The only tryptophan in the flagellar assembly factor FliW from Clostridiaceae lies on a strand, just beyond a loop that carries acidic side chains, a proline and a phenylalanine. A 73-residue minibinder, made of two helices and a short tail, is modelled across this surface. All structures and binding effects described here are computed, and however plausible they seem, none has been measured.

The target sequence: MILQTKNFGEIEVEKSKFITFESGLLGFEEVKQYVFLSNPDQENPFHWMQAIEDPNLAFVITDPFLFKKDYEFEIPEKVMAELDIAKIEDVAVYCIAVVPENIRKMTINLRGPLVVNTERKIGKQIVLDGEAYDLKHYIFPDAKENNKG

The starting binder: QPFRSPEEREIIEAAARSARNGDFGLAAIEEDFRRRGEGGPLAARREEIRERREELRRNPAERLRRVLRRFRR

This is the structural model for those sequences.
Amino acid sequence: MILQTKNFGEIEVEKSKFITFESGLLGFEEVKQYVFLSNPDQENPFHWMQAIEDPNLAFVITDPFLFKKDYEFEIPEKVMAELDIAKIEDVAVYCIAVVPENIRKMTINLRGPLVVNTERKIGKQIVLDGEAYDLKHYIFPDAKENNKG
Amino acid sequence: QPFRSPEEREIIEAAARSARNGDFGLAAIEEDFRRRGEGGPLAARREEIRERREELRRNPAERLRRVLRRFRR
């Protein structure tokens, strides 16, 4: 399938790669289908989450466990059932990244993780409560100290 | 707009900023990972990120035990 995108022009993507968020993302609930585009440099941990239905809508995402070793939360049983998660290998977790002009101030949103069943190609955004979940987790520690200080 | 909690509003704002930073954000990451010149802050962490990724790949249960209650032991 040929997909029109703002950032990459025309790209060819197989429909089997589409991931469906039946509830959409917070603030973007009407957009339900996405494709995850990986960087050709395999050491680059950031992905482009491109909306299928909107050429102008995409997010930068990454694996939060790469940048916060002690990251943890509980996937509610209702969400486990909704995503049809049967085994541990089916689960992937991503967080949306905010990349400002000064990349040293890049953050990831640990409070709104995306949970994906990679076999079923379905996902859901979870909203976490509690003080332990940083909305702006700086992946470069010096940037966090500079913002405070 | 429907009523949103403060937490939800912050999540929505982060998503909107991520979307607005579109091609600048991706290009900035790719330029940072580029090996030409001195490299950027992500390039400086390239080996650390690679090692962490391999650690997670070798023990996927450890990562997912943090989010899947029924597999915690």
């Amino acid at each position: 399938m040929i997909l029109q995108t703002k950032n990459f022009g025309e790209i060819e993507v197989e429909k089997s790669k589409f991931i469906t968020f039946e509830s959409g993302l917070l603030g973007f609930e009407e957009v339900k289908q996405y494709v995850f585009l990986s960087n050709p440099d395999q050491e680059n941990p950031f992905h482009w989450m491109q909306a299928i239905e909107d050429p102008n809508l995409a997010f930068v995402i990454t694996d939060p466990f790469l940048f916060k070793k002690d990251y943890e939360f509980e996937i509610p049983e209702k969400v486990m059932a909704e995503l049809d998660i049967a085994k541990i290998e089916d689960v992937a977790v991503y967080c949306i990244a905010v990349v400002p002009e000064n990349i040293r101030k890049m953050t990831i949103n640990l409070r709104g993780p995306l949970v994906v069943n990679t076999e079923r190609k379905i996902g859901k955004q979870i909203v976490l409560d509690g003080e332990a979940y940083d909305l702006k987790h700086y992946i470069f520690p010096d940037a966090k100290e500079n913002n405070k200080g | 707009q429907p009523f949103r909690s403060p937490e939800e509003r912050e999540i929505i704002e982060a998503a909107a900023r991520s979307a607005r930073n579109g091609d600048f954000g991706l290009a900035a990451i790719e330029e940072d990972f580029r090996r030409r010149g001195e490299g950027g802050p992500l390039a400086a962490r390239r080996e650390e990120i690679r090692e962490r990724r391999e650690e997670l790949r070798r023990n996927p249960a450890e990562r997912l035990r943090r989010v899947l209650r029924r597999f915690r032991r």

Target residues are marked as such, and all others belong to the binder. In helix 1, L26 rests on the tryptophan, FliW W48, while I29 meets target F46, V99 and M106. Helix 2 runs past FliW F140, F67 and F65, and the tail reaches target M80 and I88. Each variant is compared with the baseline, the best design so far.

The first variant, N21→D + F33→W, leaves predicted binding essentially unchanged. In helix 1, W33 keeps the phenylalanine's contacts with FliW E43, N44 and P45 and adds a hydrogen bond to target D41. D21, which lacks an amide donor, loses the bond to the backbone of target V99. The effects may cancel, and neither swap is kept.

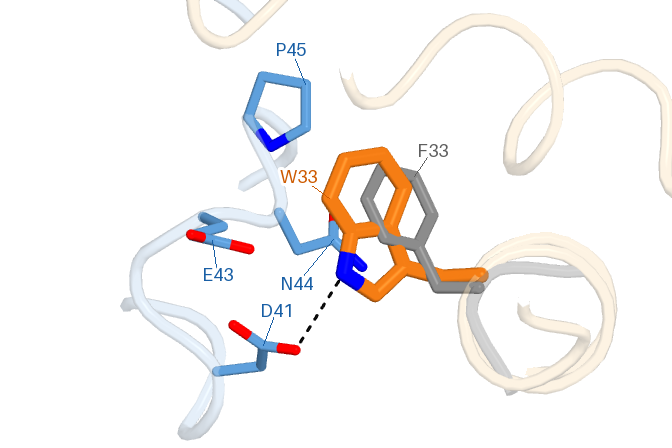
F33→W beside FliW D41, E43, N44 and P45, with the old side chain gray, the new one orange and target residues blue. These views use one predicted model apiece and draw its polar contacts as dashes; the text counts only contacts that most of the models share.

E10→Y + A16→G + F33→K + R63→W brings a large predicted loss. The variant cannot be placed reliably, so only the old contacts offer clues. The swaps remove the ring lying against FliW P45 and the arginine paired with target D63, and glycine may loosen helix 1. No single cause can be separated out.

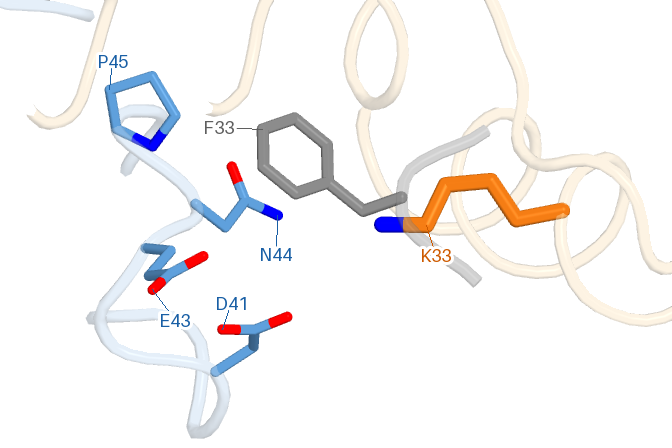
F33→K near FliW E43, N44 and P45, with the variant overlaid on the earlier pose.

D23→Y + E30→Y is predicted to be roughly neutral. Both helix 1 positions keep their partners: Y23 touches FliW N7, and Y30 lies against target N39, to which the glutamate was hydrogen-bonded. The rings seem to offer no net advantage on this polar patch, and the baseline stands.

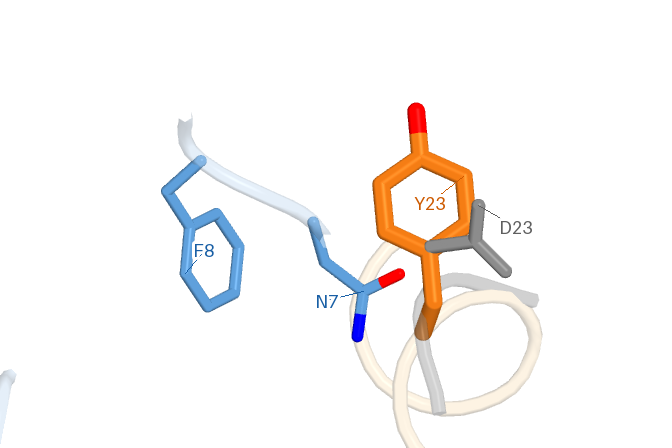
D23→Y next to FliW N7 and F8.

L42→K + F71→P is predicted to destabilize the complex, and yields no dependable binding geometry. In the baseline, L42 of helix 2 lies against FliW F46 and F140, while F71 in the tail covers target I88. A charge probably suits those aromatic neighbours poorly, although losing the tail's ring could also matter.

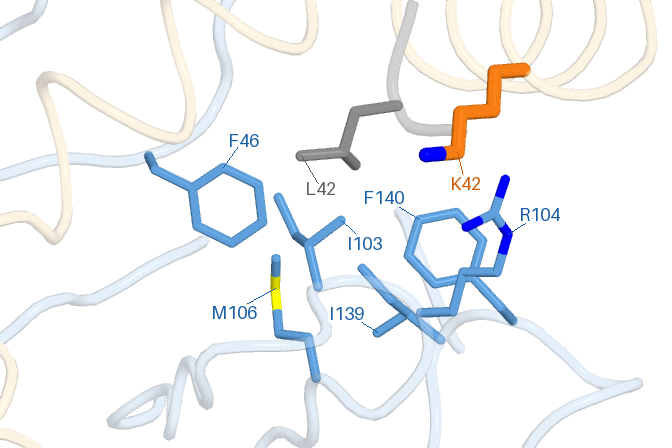
L42→K among FliW F46, I103 and F140, with the variant superimposed on the earlier pose.

L26→R + F33→W + P60→R + R69→W gives a predicted gain and becomes the baseline. R26 contacts FliW F8 as well as W48, and aromatic faces are good partners for a flat, positive guanidinium group. Where proline had no steady partner, R60 bonds to the backbone of target V91, and it may also regularize helix 2. W33 again bonds to target D41, while W69 stays against target E74 without the former salt bridge. The credit cannot be divided among the four swaps.

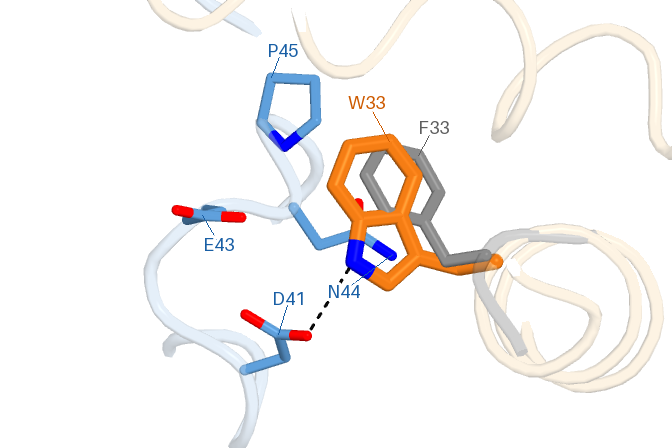
F33→W against FliW D41, E43, N44 and P45.

With F24→Y + W33→S, the result is a predicted loss. Y24 in helix 1 keeps its contacts with FliW P100 and E101 and adds a hydrogen bond to the latter. S33 bonds to target N44 but gives up the indole's broad cover of that loop. The new polar contacts apparently do not repay the lost packing.

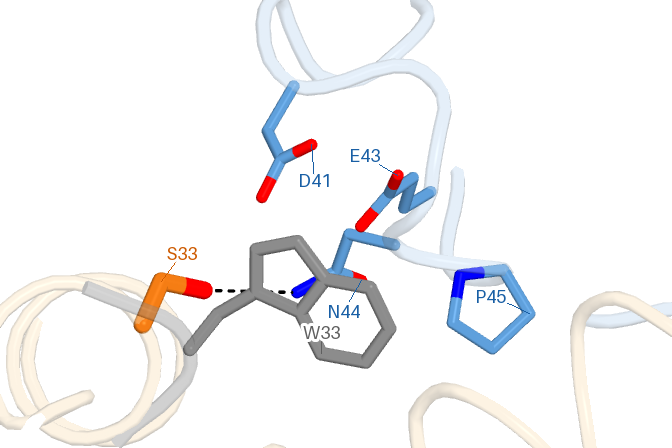
W33→S beside FliW D41, E43, N44 and P45.

R45→Q + R52→M, both in helix 2, is predicted to destabilize the complex. R45 bonds to the backbone of FliW I139 and lies along target F140, whereas the shorter glutamine only grazes them. M52 preserves contact with target L66 and K69 but cannot donate the arginine's hydrogen bonds. Reaching backbone oxygens may be the value of one or both arginines.

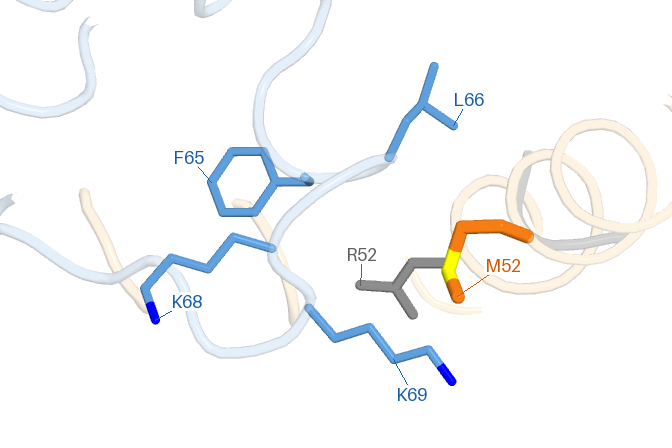
R52→M alongside FliW F65, L66 and K69.

I49→L + R53→M is predicted to stabilize the complex, and both helix 2 swaps are carried forward. M53 exchanges the arginine's bond to the backbone of FliW E43 for nonpolar contact with target P45 and L66. L49 stays on target F67 and lets go of the proline. Together they may fit this hydrophobic patch more closely, with less charge to desolvate.

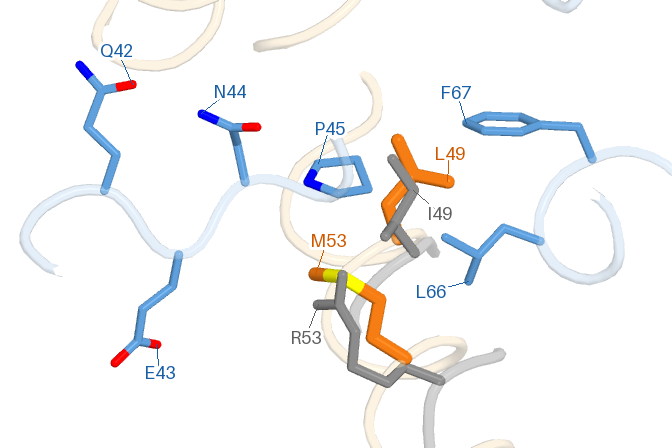
I49→L + R53→M with FliW E43, P45, L66 and F67.

A19→V + L56→Y produces a predicted loss. V19 in helix 1 touches FliW F28 and L57 in addition to F59, but a β-branched residue favors a helix less than alanine does. In helix 2, Y56 keeps target F65 and loses target L66. Either change could be responsible.

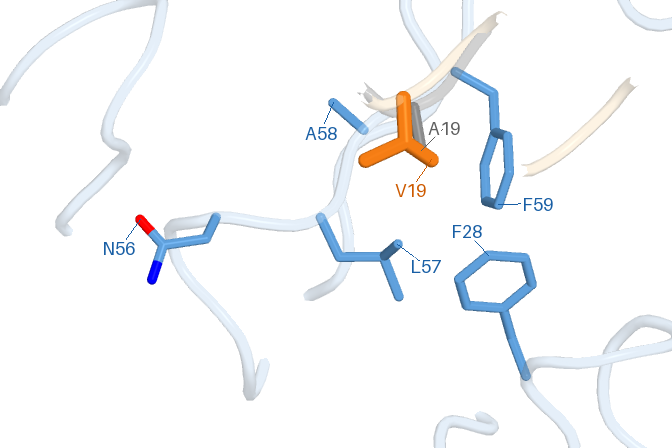
A19→V facing FliW F28, L57 and F59.

For S18→I + F24→R + E30→Y + A61→F, a loss is predicted. S18 in helix 1 bonds to the backbone of FliW V60 and A97, which isoleucine cannot do, although it touches target F59 and V98. R24 largely abandons the ring's contacts with target P100 and E101. New packing by Y30 on target N39 and W48, and by F61 on target I88 and E89, seems insufficient to compensate.

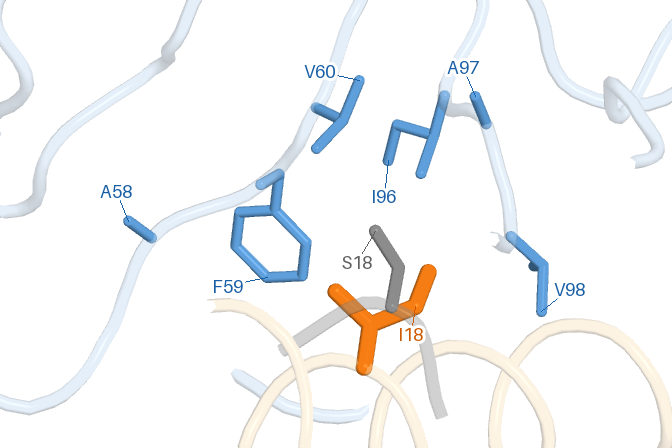
S18→I among FliW F59, V60, A97 and V98.

I29→N + R52→L is predicted to destabilize the complex greatly, and no trustworthy pose emerges. In the baseline, I29 sits against FliW F46 and M106, hydrophobic side chains that would offer an amide little in return for its lost water. Leucine also cannot make R52's bond to the backbone of target L66. Both swaps plausibly contribute.

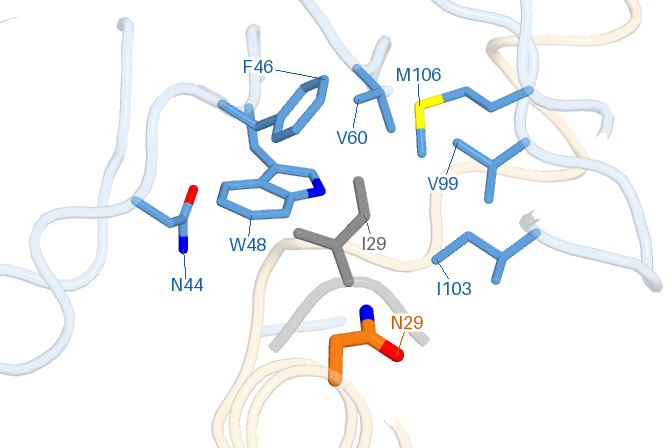
I29→N near FliW F46, W48 and M106, with the variant overlaid on the earlier pose.

R26→L + I29→K leads to a large predicted loss. Neither new side chain holds a steady contact, so packing from these positions on FliW F8, W48, F46 and M106 disappears. Because leucine at 26 is accommodated in the starting design, the likelier cause is the charge introduced at the hydrophobic site of I29.

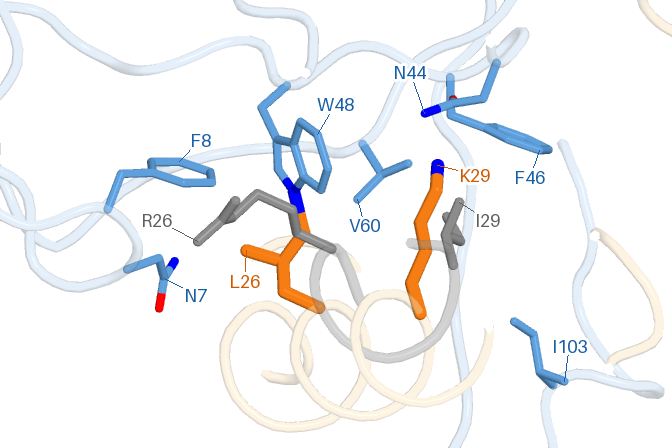
R26→L + I29→K with FliW F8, F46 and W48.

D32→I + R50→Y carries a large predicted loss. I32 in helix 1 keeps FliW I103 and adds target F140, while Y50 in helix 2 trades a bond to the backbone of target Q42 for contact with target E43. The hold of E30 and W33 on target Q42 also loosens, but these modest changes do not explain the size of the effect.

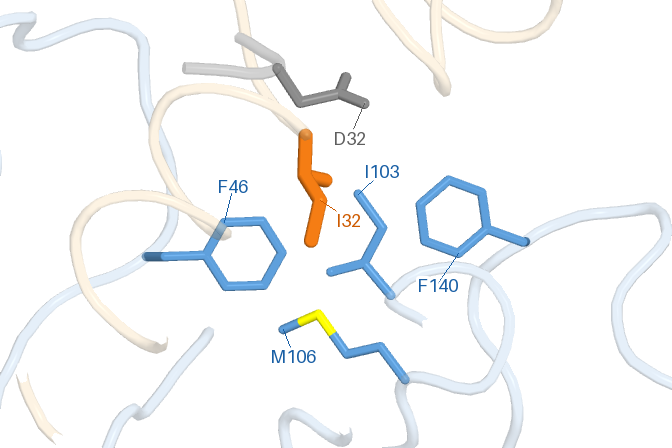
D32→I beside FliW I103 and F140.

W33→K + F71→M is predicted to destabilize the complex severely. K33 finds FliW N39 and D41 but leaves the target stretch from Q42 to P45 that the indole covers. In the tail, F71 nestles among target M80, I85, K87, I88 and V91, of which M71 retains only the first. Each swap gives up a broad aromatic contact, and either could be costly.

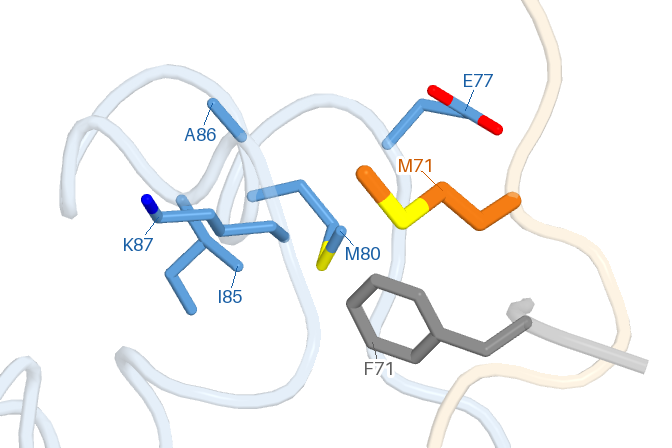
F71→M near FliW M80, I85 and K87, with the old binder overlaid on the new pose.

G25→A + V67→A yields a predicted gain, and both swaps enter the baseline. The methyl group of A25 rests on FliW V99, which glycine scarcely reaches. At the end of helix 2, A67 keeps valine's contacts with target F65 and E72 and its backbone bond to target F73. Alanine favors a helix more than either residue it replaces, so steadier helices may add to the closer fit.

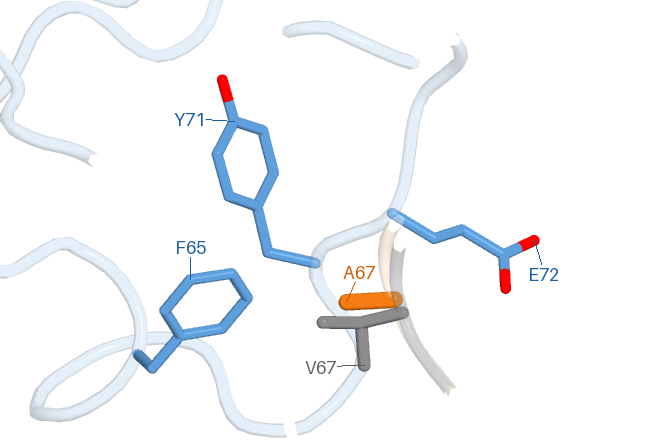
V67→A next to FliW F65, Y71 and E72.

A15→L + A25→F + I29→Y + A61→W results in a large predicted loss. Contacts actually spread: L15 reaches FliW L25, L26 and I96, F25 reaches target F46, W48 and M106, and W61 adds target I88. Y29 bonds to target N44 but leaves target W48 and M106, and E30 and R60 lose hydrogen bonds. The added bulk may keep the helices from seating properly.

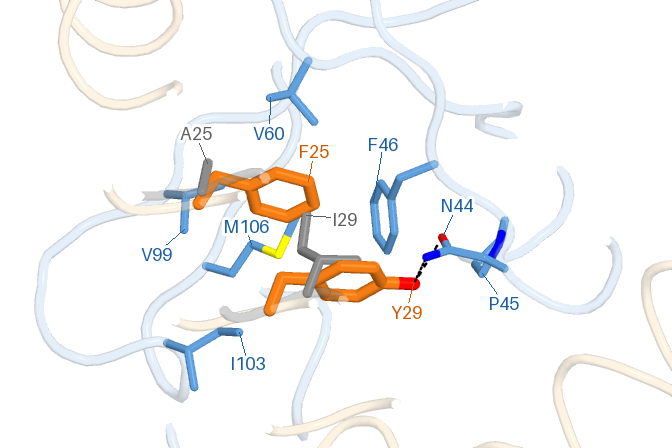
A25→F + I29→Y among FliW N44, F46, V99 and M106.

The best design overall combines L26→R + F33→W + P60→R + R69→W with I49→L + R53→M and G25→A + V67→A. Its interface is modelled with confidence, and its predicted gain over the start is large.

Its sequence: QPFRSPEEREIIEAAARSARNGDFARAAIEEDWRRRGEGGPLAARREELRERMEELRRNRAERLRRALWRFRR

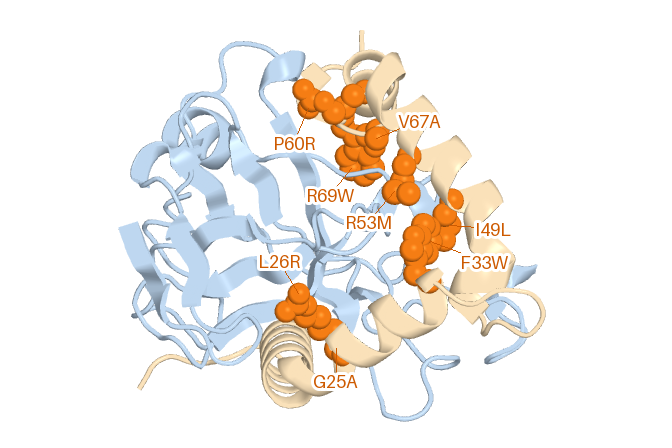
The final complex, with FliW pale blue, the binder pale orange and side chains that differ from the start as orange spheres.

The predictions favor a binder that matches FliW's hydrophobic patches in size and bonds to the backbone around them, though every preference is inferred from swaps made in groups. Helix 1 fares best with alanine at 15, 19 and 25, serine at 18 for the target's strands, and isoleucine at 29 against target F46, W48 and M106. Arginine suits position 26 beside the target's tryptophan, and an aromatic ring suits 33, over the loop around target P45.

Along helix 2, the favored side chains are leucine at 42, 49 and 56, methionine at 53, and arginines at 45, 52 and 60 that reach the target's backbone. Alanine suffices at 67, and phenylalanine at 71 holds the tail against target M80 and I88. The changes to avoid, as modelled, are polar or charged groups at 29 and 42, removal of the rings at 33 and 71, loss of hydrogen bonds to the target's backbone, and extra bulk where helix 1 already lies close to FliW.